# A minibinder interface on a Streptomycetaceae DSBA oxidoreductase

The target was a DSBA oxidoreductase from Streptomycetaceae, and the starting design was a 71-residue minibinder.

Target sequence: MIDGSLPRLEFWCDLQCPDCRTALDDVRALRAQYGDALPVELRHFPLEKHKHAYAAAEAAEEAFDQGLGWPFVEALLARVEDLDARGQQVLLEVAREVGADVEEIDTALIDGRHMLTVDADQAEGKAIGVTGTPTYVIGGQLLDGGKNQEGLRERIVAVIEAARAS

Starting design: VTRRRRRVILTSADYRATLVRFARRLLRYYRERTGGDDEETAERLAPEFARSLERFRRRFSKNYTIIDDDQ

Here is the predicted structure of the unmutated complex.
Amino acid sequence: MIDGSLPRLEFWCDLQCPDCRTALDDVRALRAQYGDALPVELRHFPLEKHKHAYAAAEAAEEAFDQGLGWPFVEALLARVEDLDARGQQVLLEVAREVGADVEEIDTALIDGRHMLTVDADQAEGKAIGVTGTPTYVIGGQLLDGGKNQEGLRERIVAVIEAARAS
Amino acid sequence: VTRRRRRVILTSADYRATLVRFARRLLRYYRERTGGDDEETAERLAPEFARSLERFRRRFSKNYTIIDDDQ
Repeated sequence: MIDGSLPRLEFWCDLQCPDCRTALDDVRALRAQYGDALPVELRHFPLEKHKHAYAAAEAAEEAFDQGLGWPFVEALLARVEDLDARGQQVLLEVAREVGADVEEIDTALIDGRHMLTVDADQAEGKAIGVTGTPTYVIGGQLLDGGKNQEGLRERIVAVIEAARAS
Repeated sequence: VTRRRRRVILTSADYRATLVRFARRLLRYYRERTGGDDEETAERLAPEFARSLERFRRRFSKNYTIIDDDQ
């Protein structure tokens, strides 16, 4: 049902990026509009200038393994300034807030279990033309979601509706 | 709501690059934890380091497929 109904919306994200916090409002609206029929996938693109973005991606992957991925991402992006200022301890605070197994997230930040997934996402993002965050990929189209991009949600909806009509 | 993640496919070079980054993380982690890198500290922590590398290897085999990049 989910994969066969609508094209997957890929949300290419740096979890220390304030613009990704703003973009999450559009992701939330799209999920509310289409429900489970719209698959939404977080794809990692941690920027080198953001000291804690890589660890945040690893923590998010562990939260996804626990079934708490989107709650974790939403809570973390709401606290992006805290993450910038205080680093990895904020990741554990967010894990606690959403009810994740905090000890397992803490372990995942050390034992490298998600490093290959994050590195593979970043390599793929570069290969397909992602140069910054947020970036959306849907229906083979790459949509730059940077600051001041008007009508982005409407463009995503147009791609979805065209796919439905096919 | 269930997240499905495809098995990650990597070249051998990608895998080796990540291993280097992981090793550097472990060295930094233990240095910061001990406040130093003298030989007594290193000998005391070597078993923990070895266990961390073995844990990484086991988790890797469950989630990843490596393709040969020298073909």

The binder's first helix lay across the target's Ile110–Asp119 stretch, with Thr18, Arg21, Phe22 and Arg25 gathered around target Met115. Its second helix met target Asp111–Arg113, while binder Leu10, Tyr15, Phe60 and Tyr64 converged on target Leu116. An arginine-rich N-terminal loop reached target Glu61.

All structures and outcomes here came from computational prediction, not from laboratory measurement. Each variant carried binder mutations and was compared with the working design, the best obtained up to that point.

## The arginines of the first helix

Methionine in place of Arg21 was predicted to diminish binding. The arginine had formed a salt bridge with target Asp119 and a hydrogen bond with Tyr54, while resting against Met115. Methionine keeps a long, nonpolar chain but lacks the charged tip, a likely reason for the loss. The variant could not be placed reliably on the target.

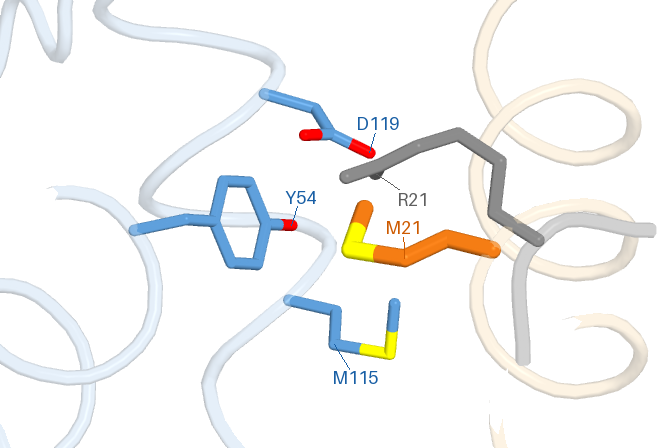
Methionine (orange) in place of Arg21 (gray), overlaid on the earlier pose, with target Tyr54, Met115 and Asp119 (blue). Dashes in these pictures mark polar contacts in a single prediction; the discussion ignores those that don't recur across predictions.

Isoleucine in place of Leu10, with glutamate in place of Arg25, gave a poorer predicted binder. Arg25 had paired with target Glu58 and hydrogen-bonded to the Leu109 backbone. Glutamate would probably repel Glu58, although the pose was uncertain and the mutation beside target Leu116 may also have contributed.

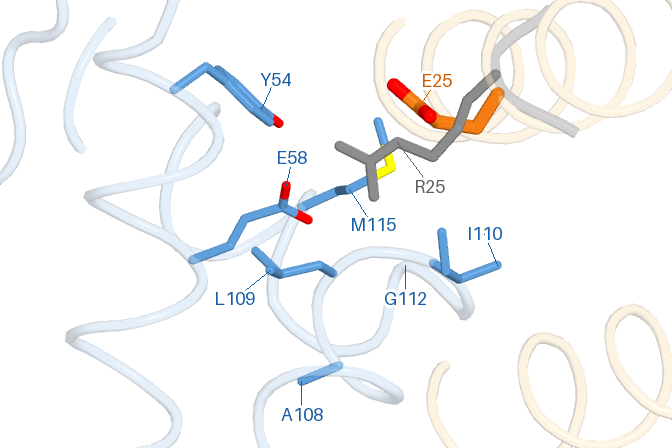
Glutamate in place of Arg25, overlaid on the earlier pose, with target Glu58, Leu109 and Met115.

The calculation disfavored a variant with isoleucine in place of Leu10, valine in place of Arg21 and asparagine in place of Arg25. Again no dependable pose emerged. Short, neutral side chains could not replace the salt bridges to target Asp119 and Glu58, which plausibly explained the result. The starting design remained the working design.

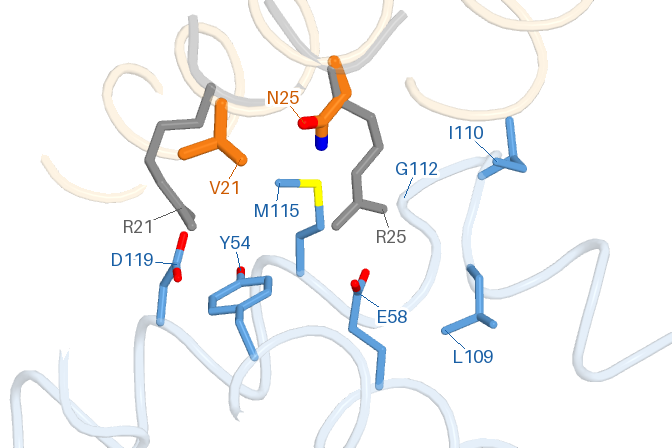
Asparagine in place of Arg25 and valine in place of Arg21, overlaid on the earlier pose, with target Tyr54, Glu58 and Asp119.

## The N-terminal loop and its neighbors

Glutamine in place of Val8, together with lysine in place of Ala42, was predicted to boost binding. Valine had only touched target Ala120. The longer glutamine kept that contact and added hydrogen bonds to Asp121 and the Thr117 backbone. Position 42 made no lasting target contact in either form, so glutamine was the likelier cause, though it was not tested alone. Both mutations entered the working design.

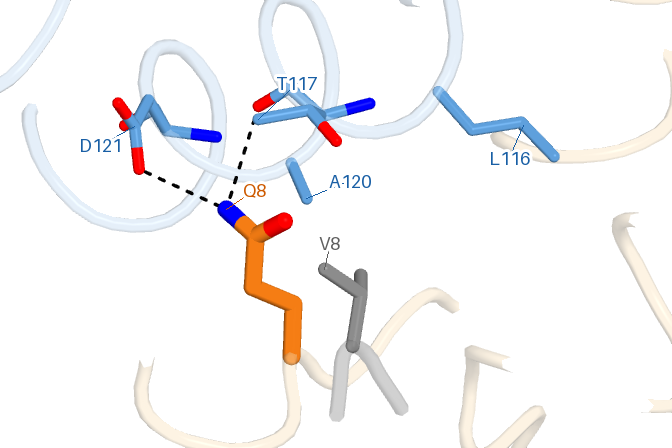
Glutamine in place of Val8, with target Thr117, Ala120 and Asp121.

Serine in place of Arg5 was predicted to be helpful and was kept. The arginine had formed salt bridges with target Glu61 and Asp121, but also sat near the positive Arg43. Serine instead hydrogen-bonded to target Arg8 and Glu41. A small, neutral residue may have eased repulsion and let the highly charged loop settle differently.

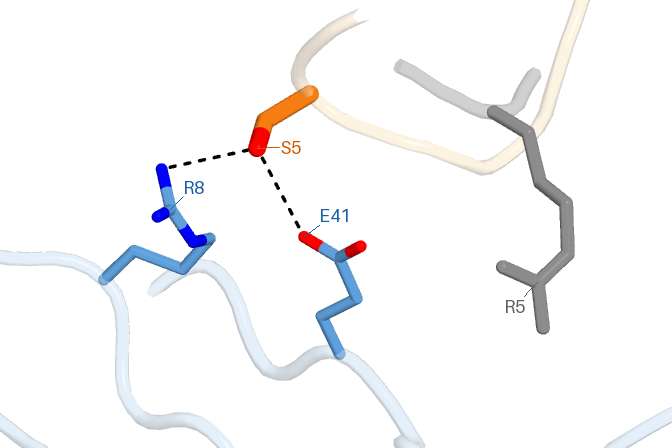
Serine in place of Arg5, with the old binder overlaid on the new pose, beside target Arg8 and Glu41.

Valine in place of Leu10, leucine in place of Asp14 and arginine in place of Leu19 made a better predicted binder. Asp14 had only grazed target Ala123, whereas leucine lay against Leu116, Asp119 and Ala120. Val10 retained target Leu116 but gave up Ala120, and position 19 stayed clear of the target. Added nonpolar contact and one less negative charge near target Asp119 could explain the gain, but no mutation was isolated. All three were carried forward.

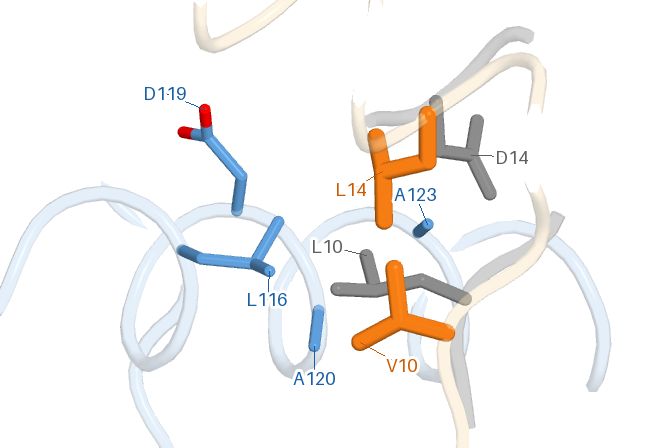
Leucine in place of Asp14 and valine in place of Leu10, with target Leu116, Asp119, Ala120 and Ala123.

## The rim of the interface

Combining valine in place of Arg6 with phenylalanine in place of Tyr64 was predicted to be harmful. Valine lost the salt bridge to target Glu124. Phenylalanine still lay against target Leu116 and Thr117 but, lacking a hydroxyl, no longer hydrogen-bonded to Thr117. Either loss could have mattered.

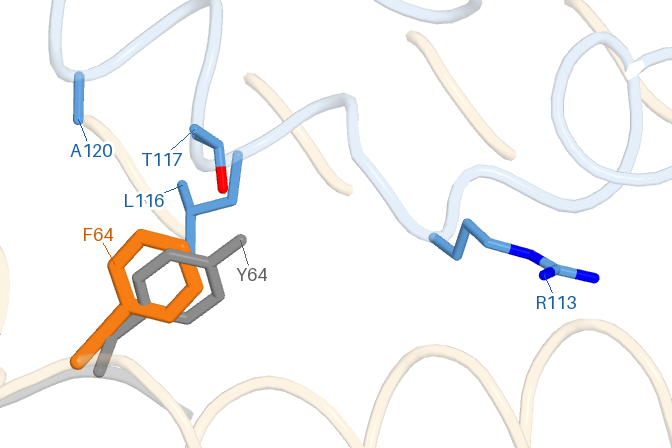
Phenylalanine in place of Tyr64, with target Leu116 and Thr117.

A poorer predicted binder resulted from methionine in place of Tyr29, serine in place of Asp38 and alanine in place of Arg59. Met29 preserved the contact with target Ile110, and position 38 had no consistent partner. The clearest loss was at Arg59, which had engaged both the side chain and backbone of target Asp111 and leaned on Arg113. Alanine was too short to do so.

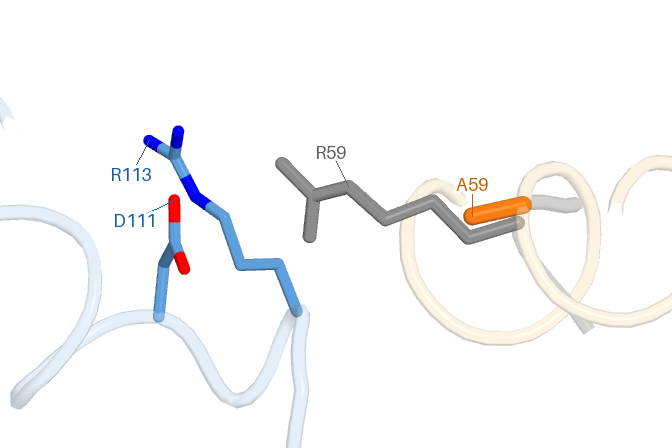
Alanine in place of Arg59, with target Asp111 and Arg113.

Serine in place of Val10, paired with glutamate in place of Arg59, was strongly disfavored by the calculation. Serine lost contact with target Leu116. Glutamate touched target Arg113 and His114, but abandoned Asp111 and approached the negative Asp65. The binder's N-terminal contacts also shifted, suggesting a disturbance beyond the mutated sites.

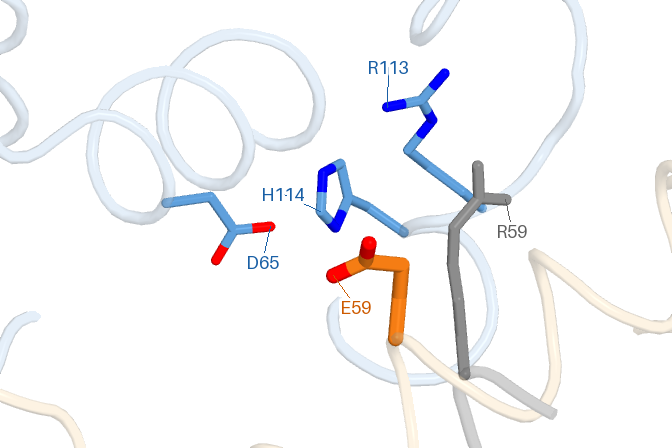
Glutamate in place of Arg59, with the old binder overlaid on the new pose, beside target Asp65, Arg113 and His114.

## The second helix and the surface from Ile110 to Thr117

Alanine in place of Ser52 was predicted to boost binding and joined the working design. Neither residue made sustained contact with the target, so any effect was presumably indirect. Alanine favors helices and may have steadied the second one. Elsewhere, binder Ser5 gained a hydrogen bond to target Arg8, and binder Gln8 gained one to target Thr117.

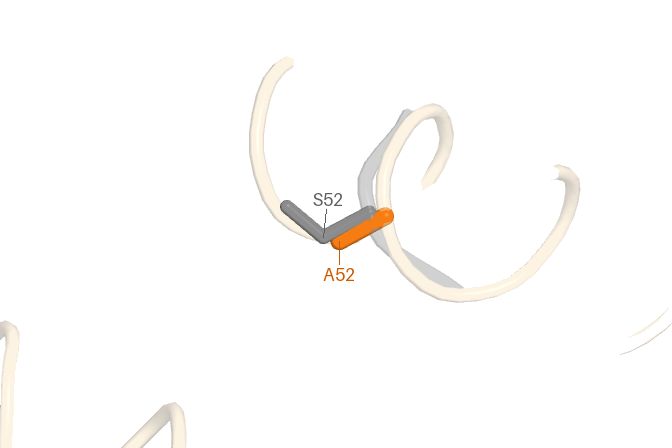
Alanine in place of Ser52, with no target residue near enough to show.

The calculation disfavored histidine in place of Tyr64. The smaller ring kept a hydrogen bond to target Thr117 but lost the one to its backbone. Binder Tyr15 and Phe56 also lost contact with target Leu116. Tyrosine's reach and hydroxyl therefore seemed to suit this site better.

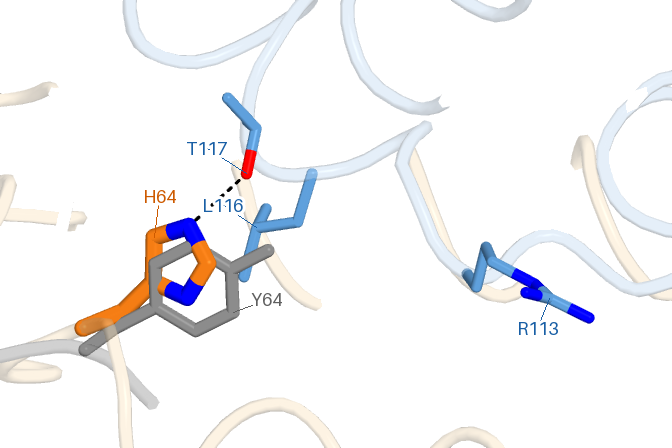
Histidine in place of Tyr64, with target Leu116 and Thr117.

Valine in place of Leu26, histidine in place of Tyr29 and phenylalanine in place of Tyr30 were together predicted to diminish binding. His29 still met target Ile110, position 26 lost only a marginal contact there, and position 30 had none. Binder Gln8 lost a hydrogen bond to target Thr117, but the local contacts offered little explanation.

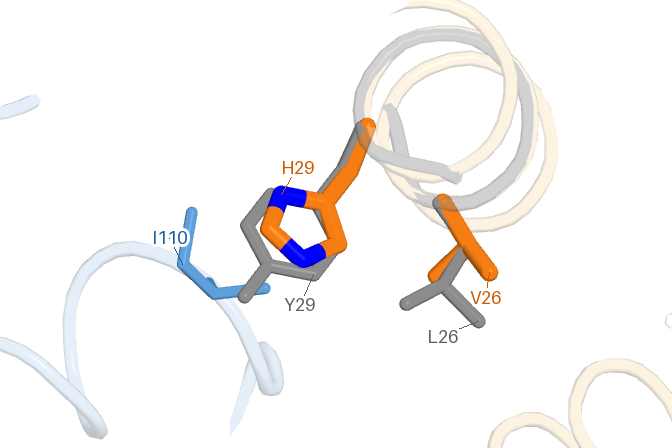
Histidine in place of Tyr29 and valine in place of Leu26, with target Ile110.

Aspartate in place of Ser5, with histidine in place of Tyr64, was predicted to be harmful. Aspartate formed a salt bridge with target Arg8 but lost the hydrogen bonds to Glu41, which it may have repelled. Histidine again missed the target's Thr117 backbone, and binder Arg6 parted from target Glu124.

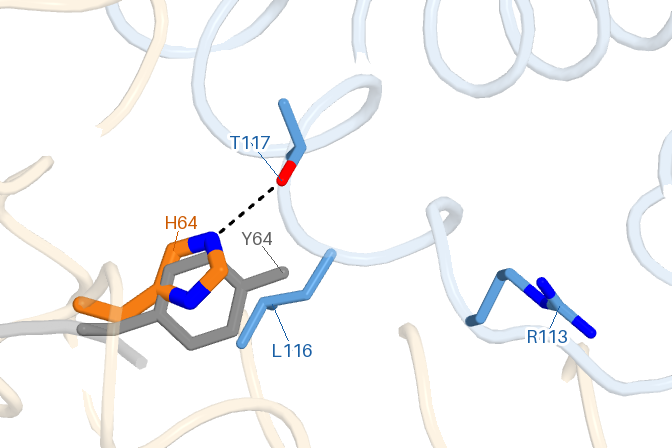
Histidine in place of Tyr64, with target Arg113, Leu116 and Thr117.

The variant with aspartate in place of Ser5, glutamate in place of Arg16 and phenylalanine in place of Tyr64 was a poorer predicted binder. Here neither Asp5 nor position 16 held a target contact. Both Phe64 and Gln8 of the binder lacked their hydrogen bonds to target Thr117, a loss that extra packing by binder Leu14 apparently did not offset.

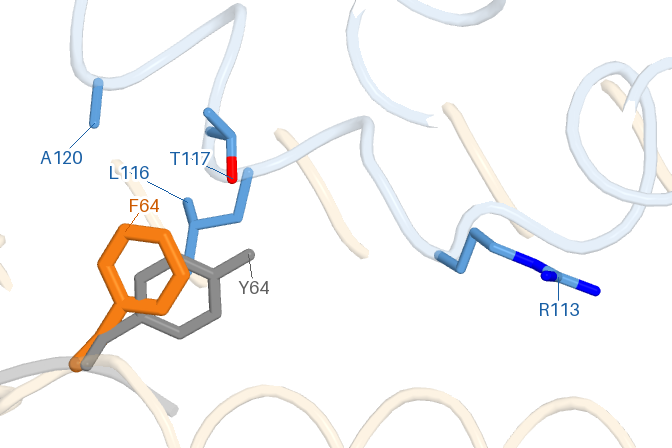
Phenylalanine in place of Tyr64, with target Leu116, Thr117 and Ala120.

Isoleucine in place of Val10, alongside leucine in place of Phe56, was predicted to diminish binding sharply. Ile10 made fuller contact with target Leu116 and Ala120, but Leu56 touched only Gly112, whereas phenylalanine had also reached Leu116. Binder Tyr15 lost Leu116 too. The aromatic cluster may have loosened, though neither mutation was tested separately.

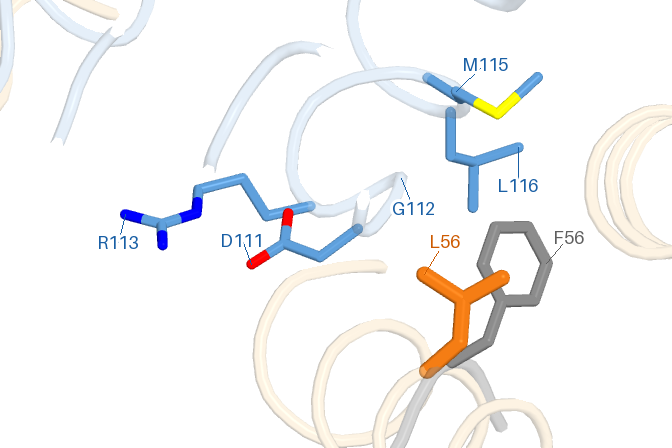
Leucine in place of Phe56, with target Gly112 and Leu116.

The calculation strongly disfavored valine in place of Leu26 combined with alanine in place of Arg59. Position 26 skimmed target Ile110 as before, while alanine again gave up the bonds to Asp111. Binder Arg55 took over a salt bridge to target Asp111, apparently an inadequate substitute. Valine's weaker helix preference may have added to the cost.

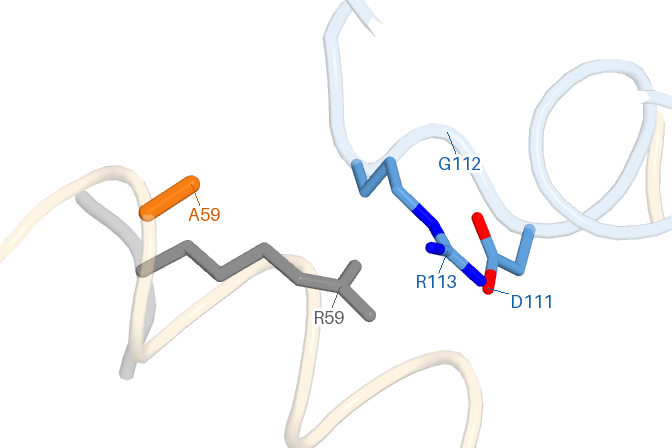
Alanine in place of Arg59, with target Asp111, Gly112 and Arg113.

## The final complex

The best design was the variant that introduced Ala52, which also carried Ser5, Gln8, Val10, Leu14, Arg19 and Lys42. It was a far better predicted binder than the start, with a confidently modelled interface.

Final design: VTRRSRRQIVTSALYRATRVRFARRLLRYYRERTGGDDEETKERLAPEFARALERFRRRFSKNYTIIDDDQ

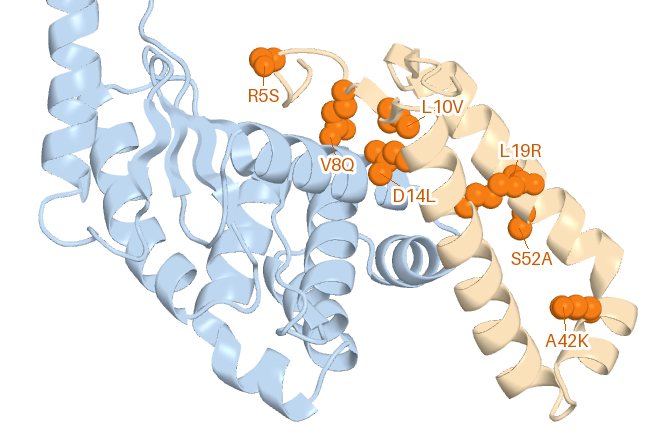
The final complex, with the target pale blue, the binder pale orange and side chains that differ from the start as orange spheres.

## What the target wants

The predictions favored a nonpolar center over target Met115 and Leu116, covered by binder Thr18 and the aromatic Tyr15, Phe22, Phe56 and Phe60, with leucine at position 14 extending toward target Ala120. Around it they favored arginines at binder positions 21, 25 and 59, facing target Asp119, Glu58 and Asp111 respectively. Target Thr117 was best served by hydrogen bonds from binder Tyr64 and Gln8. A small, neutral serine suited position 5, and helix-forming alanine suited position 52.

The predictions argued against neutralizing or reversing those arginines, replacing Tyr64 with histidine or phenylalanine, shrinking Phe56, or placing aspartate at position 5 or serine at position 10. The evidence was most direct for binder Ser5, Arg21, Ala52 and Tyr64, the positions where single mutations were tested.